# Fitting a nanobody to a cyanobacterial nucleotidyltransferase

An asparagine on a helix of the target, a nucleotidyltransferase from Cyanophyceae, hydrogen-bonds to the backbone of the starting nanobody's CDR3 loop. A hydrophobic patch lies to one side of it and a polar, largely acidic surface to the other. All structures and binding outcomes here come from computation, not measurement.

Target sequence: MIGIHKTPSLTADTILESLREMFPQIQKQYQISTLGILGSYVRGEATEASDIDLLIEFQPDIRFGLIAYCQLENYLSEKLGKQVDLVTKDGLKPDVGENILKEVVYL

Starting nanobody: QVQLQESGGGLVQPGGSLRLSCAASGSITSRNYVGWYRQAPGKQREPVAISKANGRPIYAEPVKGRFTISRDNAQNKVYLQMNSLKPEDTAVYYCWLMKYLSPDESWGQGTQVTVSS

Here is the predicted structure of the unmutated complex.
């Protein structure tokens, strides 16, 4: 590295490690049922321009608000050092969603 | 700290349209979260529409298909086009901004929208 210490390159494994460390706190705060990584990082196709795609499900009957959704996404982006795209199953297109769900790596 | 000022509220008949504007005192970048919230008398403040860096805008279910959020980052403005207004849309509407990678949020002072015959 040119005179400055940088964190190692992000991989699906390093992202999962970071998420597992944060998960007890964010799971309780946001009532998360499941959290997983998908997309280019799981397929080994990520570049420096790639966002981190995370699939999230919340516990049923929560009073989840849109602001809390954005706060969580923004917090994860800060902690992972890269833009996070937080998606739910309803946000996936039906035909694309079934294929993508098979590749998800859950915490 | 970004300061937000709403305008464009008023009295409108059911079925009518209204466009709200929100002027920001600082830079609005494409990665910032911007949105509109509302509070009806005796109710909690609730989200209406949010625009974020990636993906399509997010709308609360009661306003889907009737309201459109947009923004002009070059002029530091956020808009809410409200069509097919109903009495249930009567509320104070607040502009909201959260900067990317920051927990800091900014709220406007609100603008009253009243839908009544």
């Amino acid at each position: 590295m040119i005179g400055i210490h940088k964190t190692p390159s992000l991989t699906a494994d390093t992202i999962l490690e970071s998420l597992r460390e944060m998960f007890p706190q964010i799971q309780k705060q946001y009532q998360i049922s499941t959290l997983g990584i998908l997309g280019s990082y799981v397929r080994g196709e990520a570049t420096e321009a790639s966002d981190i795609d995370l699939l999230i499900e919340f516990q049923p009957d929560i009073r989840f608000g849109l602001i809390a959704y954005c706060q969580l996404e923004n917090y994860l982006s800060e902690k992972l050092g890269k833009q996070v795209d937080l998606v739910t199953k309803d946000g996936l297109k039906p035909d694309v969603g079934e294929n993508i769900l098979k590749e998800v790596v859950y915490l | 700290q970004v300061q937000l000022q709403e305008s464009g509220g008023g009295l409108v008949q059911p079925g009518g349209s209204l466009r709200l504007s929100c002027a920001a005192s600082g830079s609005i970048t494409s990665r910032n979260y911007v949105g509109w919230y509302r509070q009806a008398p005796g109710k909690q403040r609730e989200p209406v529409a949010i625009s974020k860096a990636n993906g399509r805008p997010i709308y609360a279910e009661p306003v889907k298909g009737r309201f459109t959020i947009s923004r002009d980052n070059a002029q530091n403005k956020v808009y809410l086009q409200m069509n097919s207004l109903k009495p249930e849309d009567t509320a104070v509407y607040y502009c909201w901004l959260m900067k990317y990678l920051s927990p800091d949020e900014s709220w406007g002072q609100g603008t009253q929208v009243t839908v009544s015959s």

Residues are numbered sequentially along each chain, not by an antibody scheme. Each mutant is built from and compared with the baseline, the best design so far.

## Asn54→Ile

In the binder's CDR2, Asn54 hydrogen-bonds to target Asp51 and rests against Asp85. Does the isoleucine mutant retain less affinity?

No, its predicted affinity is about the same, and the baseline stays. Ile54 lies against target Asp51, Gln83 and Asp85, so added packing may offset the lost bond.

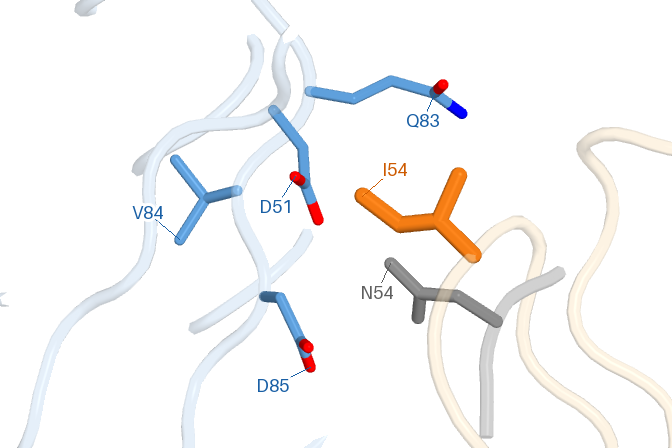
Asn54→Ile, with the old side chain gray, the new one orange, and target Asp51, Gln83 and Asp85 blue. Each close-up shows one of several predicted models, with close polar atoms joined by dashes; the discussion ignores those that don't recur across predictions.

## Asn54→Thr

Threonine puts a hydroxyl in place of the binder amide that bonds to target Asp51. Is this mutant a stronger binder?

No, it is predicted to bind about as well, so Asn54 remains. Thr54 touches target Gln83 and hydrogen-bonds to Asp85, apparently trading one acidic partner for another.

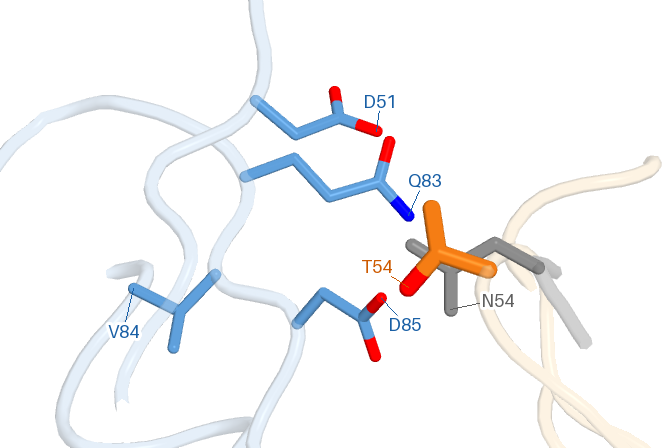
Asn54→Thr beside target Asp51, Gln83 and Asp85.

## Tyr59→Val/Tyr100→Ser/Ser102→Glu

Binder Tyr59, in CDR2, has no steady target contact. In CDR3, Tyr100 lies against target Ser77 and Gln83, and Ser102 bonds through its backbone to target Asn74. Would this mutant lose grip?

Yes, its modelled grip loosens, and no reliable pose emerges. Losing the Tyr100 ring is a plausible cause, though the swaps cannot be separated.

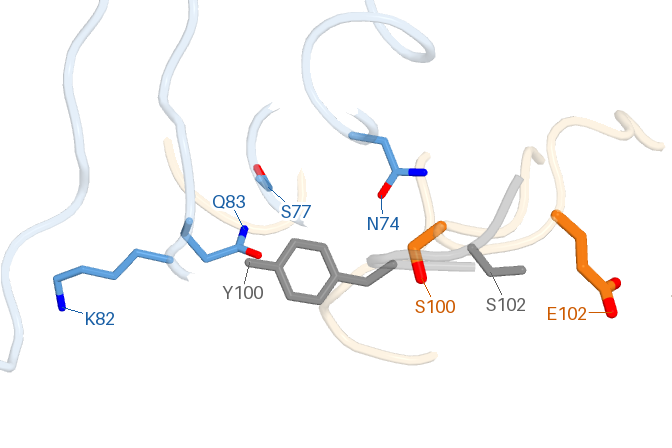
Tyr100→Ser/Ser102→Glu near target Asn74, Ser77 and Gln83.

## Tyr33→Leu/Lys52→Glu/Ala53→Leu

The binder's CDR1 Tyr33 touches target Cys70 and Asn74 and hydrogen-bonds to Glu73. In CDR2, Lys52 forms salt bridges with target Glu73 and Asp85, while Ala53 grazes target Gln83. Does the mutant lose affinity?

Yes, predicted affinity falls sharply, and the pose is uncertain. Glu52 would face acidic residues, making repulsion a likely contributor.

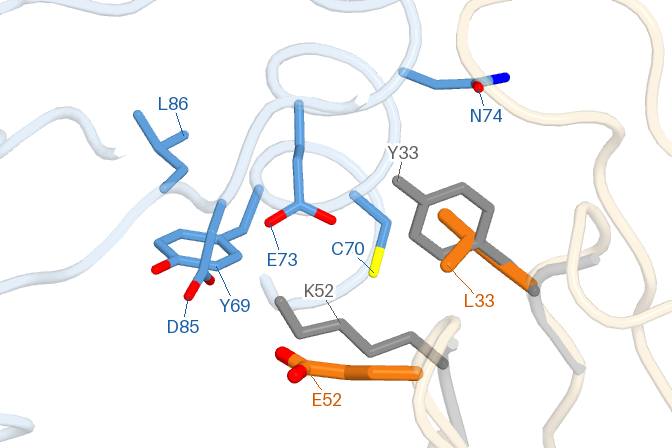
Tyr33→Leu/Lys52→Glu laid onto the baseline's pose, near target Cys70, Glu73 and Asp85.

## Ile58→Asp/Tyr100→Phe

Binder Ile58, in CDR2, meets target Leu66, while binder Tyr100 covers target Ser77 and Gln83. Could these swaps give a tighter hold?

No, the computed hold is far looser, with no dependable placement. A charge beside the target's leucine may be costly, as may removing the tyrosine's hydroxyl.

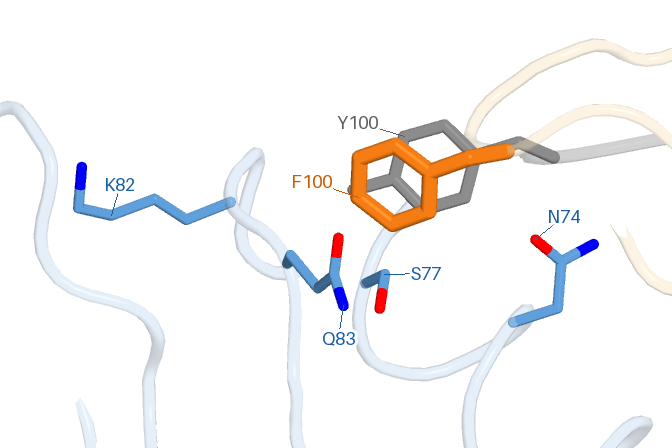
Tyr100→Phe beside target Ser77 and Gln83.

## Arg31→Glu/Asn54→Thr/Tyr100→Asp

Binder Arg31, in CDR1, hydrogen-bonds to target Gln83. Binder Asn54 bonds to target Asp51, and Tyr100 rests on target Ser77 and Gln83. Does this mutant retain less affinity?

Yes, it is predicted to retain far less, and its contacts are unresolved. Thr54 alone is tolerated, so suspicion falls on the new carboxylates approaching an already acidic surface.

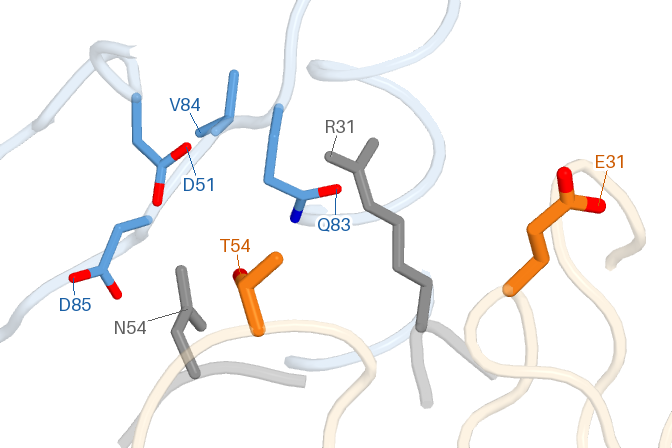
Arg31→Glu/Asn54→Thr near target Asp51, Gln83 and Asp85.

## Glu105→Gln

Glu105, in the binder's CDR3, hydrogen-bonds to target Gln71. Does its neutral counterpart make a stronger binder?

Yes, predicted binding is stronger, and this mutant becomes the baseline. Gln105 only brushes target Ile67 and Gln71. The old bond seems dispensable, but the contacts do not explain the gain.

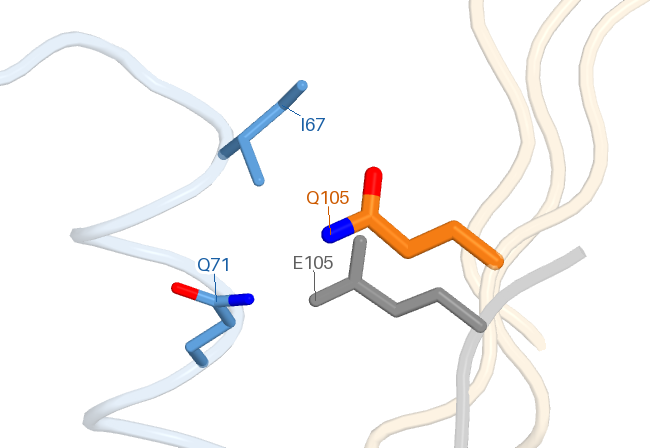
Glu105→Gln beside target Ile67 and Gln71.

## Arg31→Lys/Tyr33→Arg/Leu101→Gly

Binder Arg31 bonds to target Gln83, and Tyr33 sits against target Cys70, Glu73 and Asn74. In CDR3, Leu101 touches target Ser77 and Glu78, its backbone bonding to Asn74. Would these swaps cost the binder its grip?

Yes, the expected grip is much looser, with no trustworthy pose. Losing the ring and leaving a flexible glycine in the loop may both undermine packing along the helix.

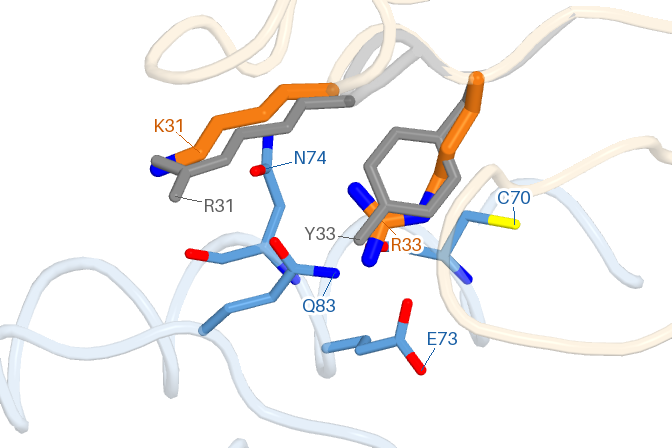
Arg31→Lys/Tyr33→Arg laid onto the baseline's pose, near target Cys70, Glu73 and Gln83.

## Lys52→Gly/Asn54→His/Leu101→Phe

Binder Lys52 pairs with target Glu73 and Asp85, Asn54 bonds to target Asp51, and Leu101 lies on target Ser77 and Glu78. Does this mutant lose affinity?

Yes, the predicted loss is large, and the binder's position is unclear. Glycine cannot form the salt bridges, which probably matters, although the bulkier rings could also interfere.

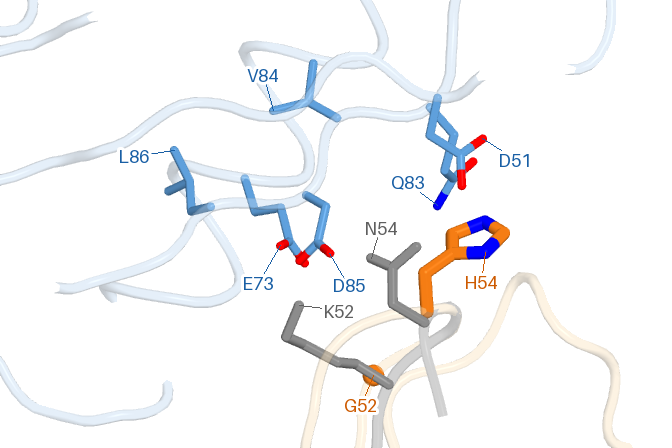
Lys52→Gly/Asn54→His near target Asp51, Glu73 and Asp85.

## Ile50→Leu/Ser102→Glu/Gln105→Asp

The binder's CDR2 Ile50 contacts target Leu66 and Cys70. Its Ser102 backbone bonds to target Asn74, and its Gln105 skims target Ile67 and Gln71. Could these swaps tighten the hold?

Yes, the modelled hold is tighter, and all three enter the baseline. Each new residue keeps its predecessor's partners. Elsewhere, binder Tyr100 gains a hydrogen bond to the backbone of target Gln83, while binder Ile58 loses touch with target Tyr69. Leucine may fit the hydrophobic patch better, but no swap can be credited alone.

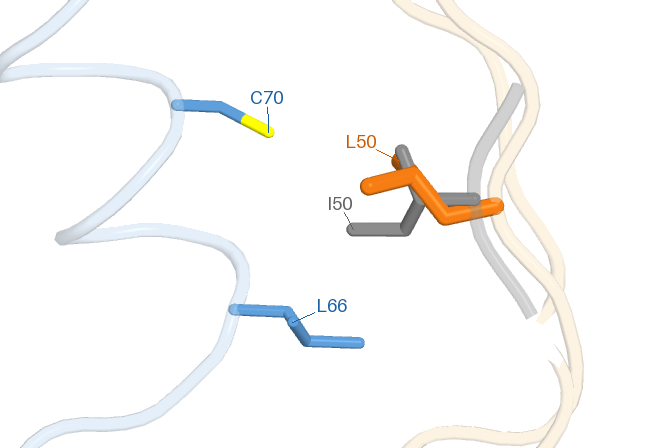
Ile50→Leu against target Leu66 and Cys70.

## Tyr33→Asn/Asn54→Leu/Ile58→Thr

Binder Tyr33 lies on the helix and bonds to target Glu73, Asn54 bonds to target Asp51, and Ile58 just reaches target Leu66. Does this mutant retain less affinity?

Yes, far less by prediction, and no convincing pose results. Since position 54 tolerates the similar isoleucine, losing Tyr33 is a likelier cause, with Thr58 possibly contributing.

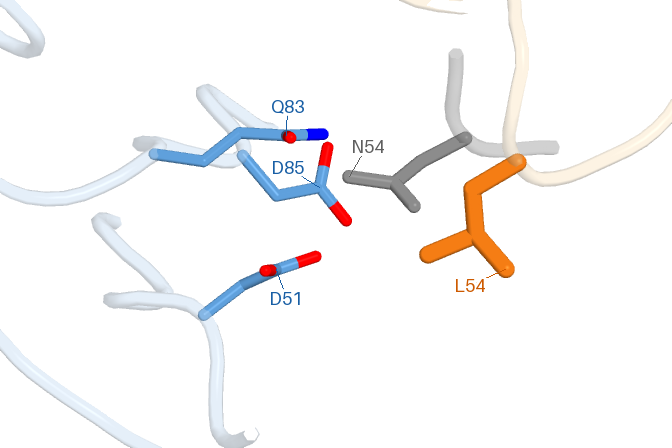
Asn54→Leu laid onto the baseline's pose, near target Asp51, Gln83 and Asp85.

## Tyr33→His/Leu101→Arg/Asp105→Phe

Binder Tyr33 covers target Cys70, Glu73 and Asn74, Leu101 meets target Ser77 and Glu78, and Asp105 grazes target Ile67 and Gln71. Is this mutant a stronger binder?

No, it is predicted to be weaker. His33 touches target Cys70 and bonds to Asn74 instead of Glu73. Arg101 keeps the leucine's packing partners and bonds to the backbone of target Gly81, but loses its own backbone bond to target Asn74. Phe105 settles against target Ile67. The new contacts apparently fail to repay those lost.

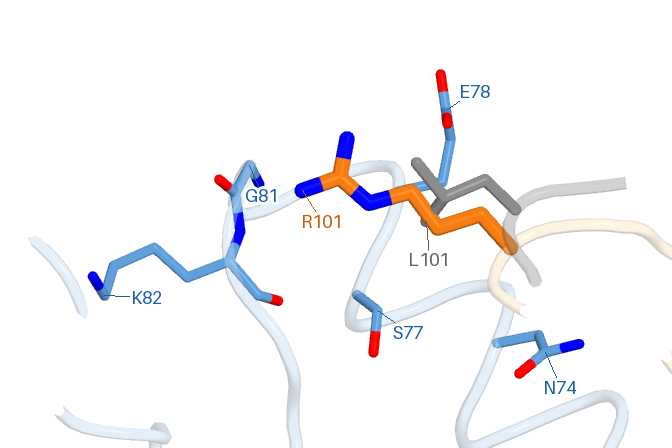
Leu101→Arg near target Ser77, Glu78 and Gly81.

## Tyr100→Asn/Glu102→Asp

Binder Tyr100 rests on target Ser77 and Gln83, bonding to the latter's backbone. Binder Glu102 makes a backbone bond to target Asn74. Would shorter side chains here lose grip?

Yes, the computed grip loosens greatly. Asp102 keeps the backbone bond, while Asn100 hydrogen-bonds to target Asn74 and Gln83 but lacks the ring's packing. Polar contacts seem a poor substitute for that broad surface.

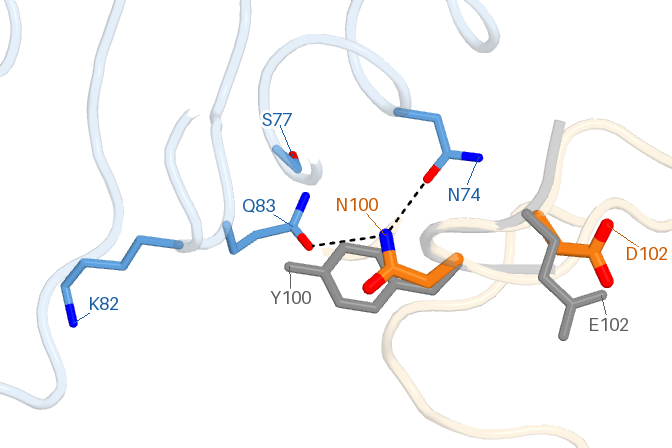
Tyr100→Asn/Glu102→Asp near target Asn74, Ser77 and Gln83.

## Trp96→Met

Trp96, at the start of the binder's CDR3, presses against target Ile67 and Cys70. Does the methionine mutant lose affinity?

Yes, predicted affinity drops steeply from this swap alone, leaving no reliable pose. Methionine is also hydrophobic, so the patch probably needs the size and rigidity of the indole ring.

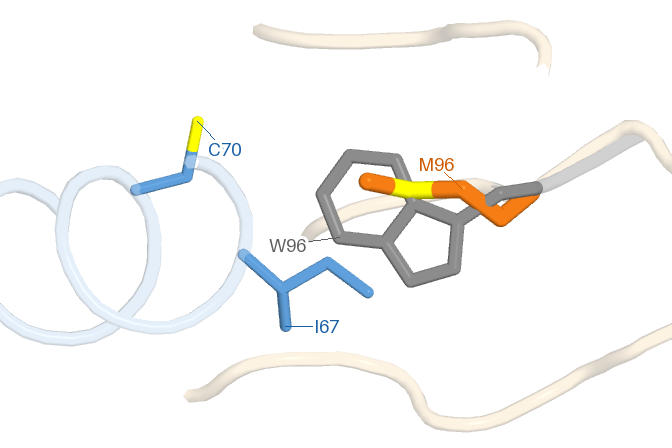
Trp96→Met laid onto the baseline's pose, beside target Ile67 and Cys70.

## Tyr100→His/Leu101→Thr

Together, binder Tyr100 and Leu101 cover target Ser77, Glu78 and Gln83. Could smaller polar residues give a tighter hold?

No, the expected hold is much looser. His100 makes only a backbone bond to target Asn74, which Thr101 hardly reaches. Uncovering the end of the helix and the adjacent loop probably explains the loss.

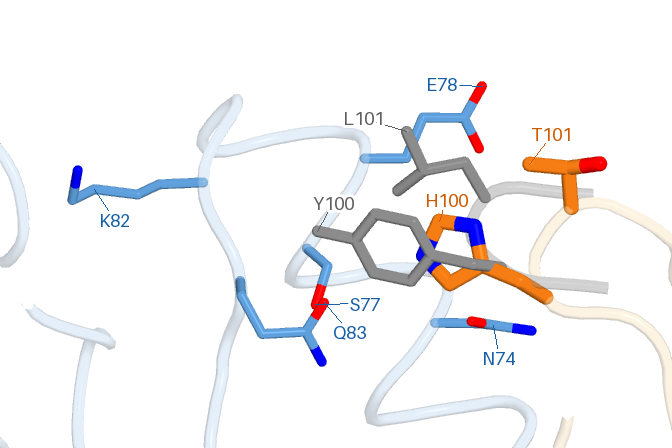
Tyr100→His/Leu101→Thr near target Asn74, Ser77, Glu78 and Gln83.

## Arg31→Lys/Met98→Leu

Binder Arg31 touches and hydrogen-bonds to target Gln83, while Met98, in CDR3, lies across target Cys70, Gln71 and Asn74. Does this mutant retain less affinity?

No, it is predicted to hold more, and both swaps are kept. Lys31 touches target Gln83 without the hydrogen bond, and Leu98 keeps the methionine's partners. The less flexible leucine may cost less to fix in place, but the contacts offer no clear explanation and neither swap is tested alone.

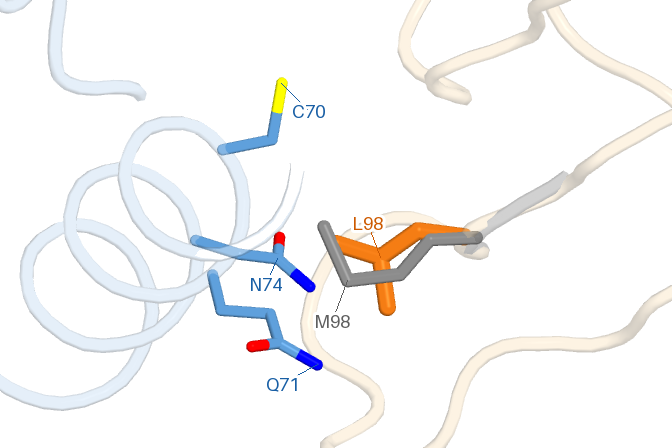
Met98→Leu against target Cys70, Gln71 and Asn74.

## What does this target want from a binder?

The best design carries Arg31→Lys/Ile50→Leu/Met98→Leu/Ser102→Glu/Glu105→Asp. It is predicted to bind far better than the start, with a confidently modelled interface.

Final nanobody: QVQLQESGGGLVQPGGSLRLSCAASGSITSKNYVGWYRQAPGKQREPVALSKANGRPIYAEPVKGRFTISRDNAQNKVYLQMNSLKPEDTAVYYCWLLKYLEPDDSWGQGTQVTVSS

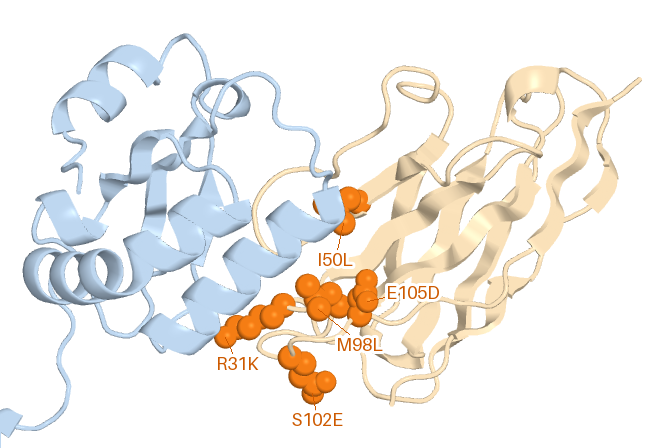
The final complex, with the target pale blue, the binder pale orange and side chains that differ from the start as orange spheres.

The predictions favor hydrophobic cover over target Leu66, Ile67 and Cys70. The binder supplies it with Trp96, Leu50, Ile58 and Leu98, helped by framework Tyr37 and Trp107. The case for a large ring at position 96 is the most direct.

On the polar side, they favor binder Lys52 between target Glu73 and Asp85, and binder Tyr33 lying on the helix while bonding to target Glu73. The CDR3 backbone at positions 99, 101 and 102 holds target Asn74, with binder Tyr100 and Leu101 spread over target Ser77, Glu78 and Gln83. These preferences rest on combined swaps, so they are less certain individually.

Binder position 54 accepts asparagine, isoleucine or threonine, and acidic residues can sit at 102 and 105. The predictions argue against adding acids at 31, 52, 58 or 100, removing the charge of Lys52, or shrinking the aromatic side chains at 33, 96 and 100.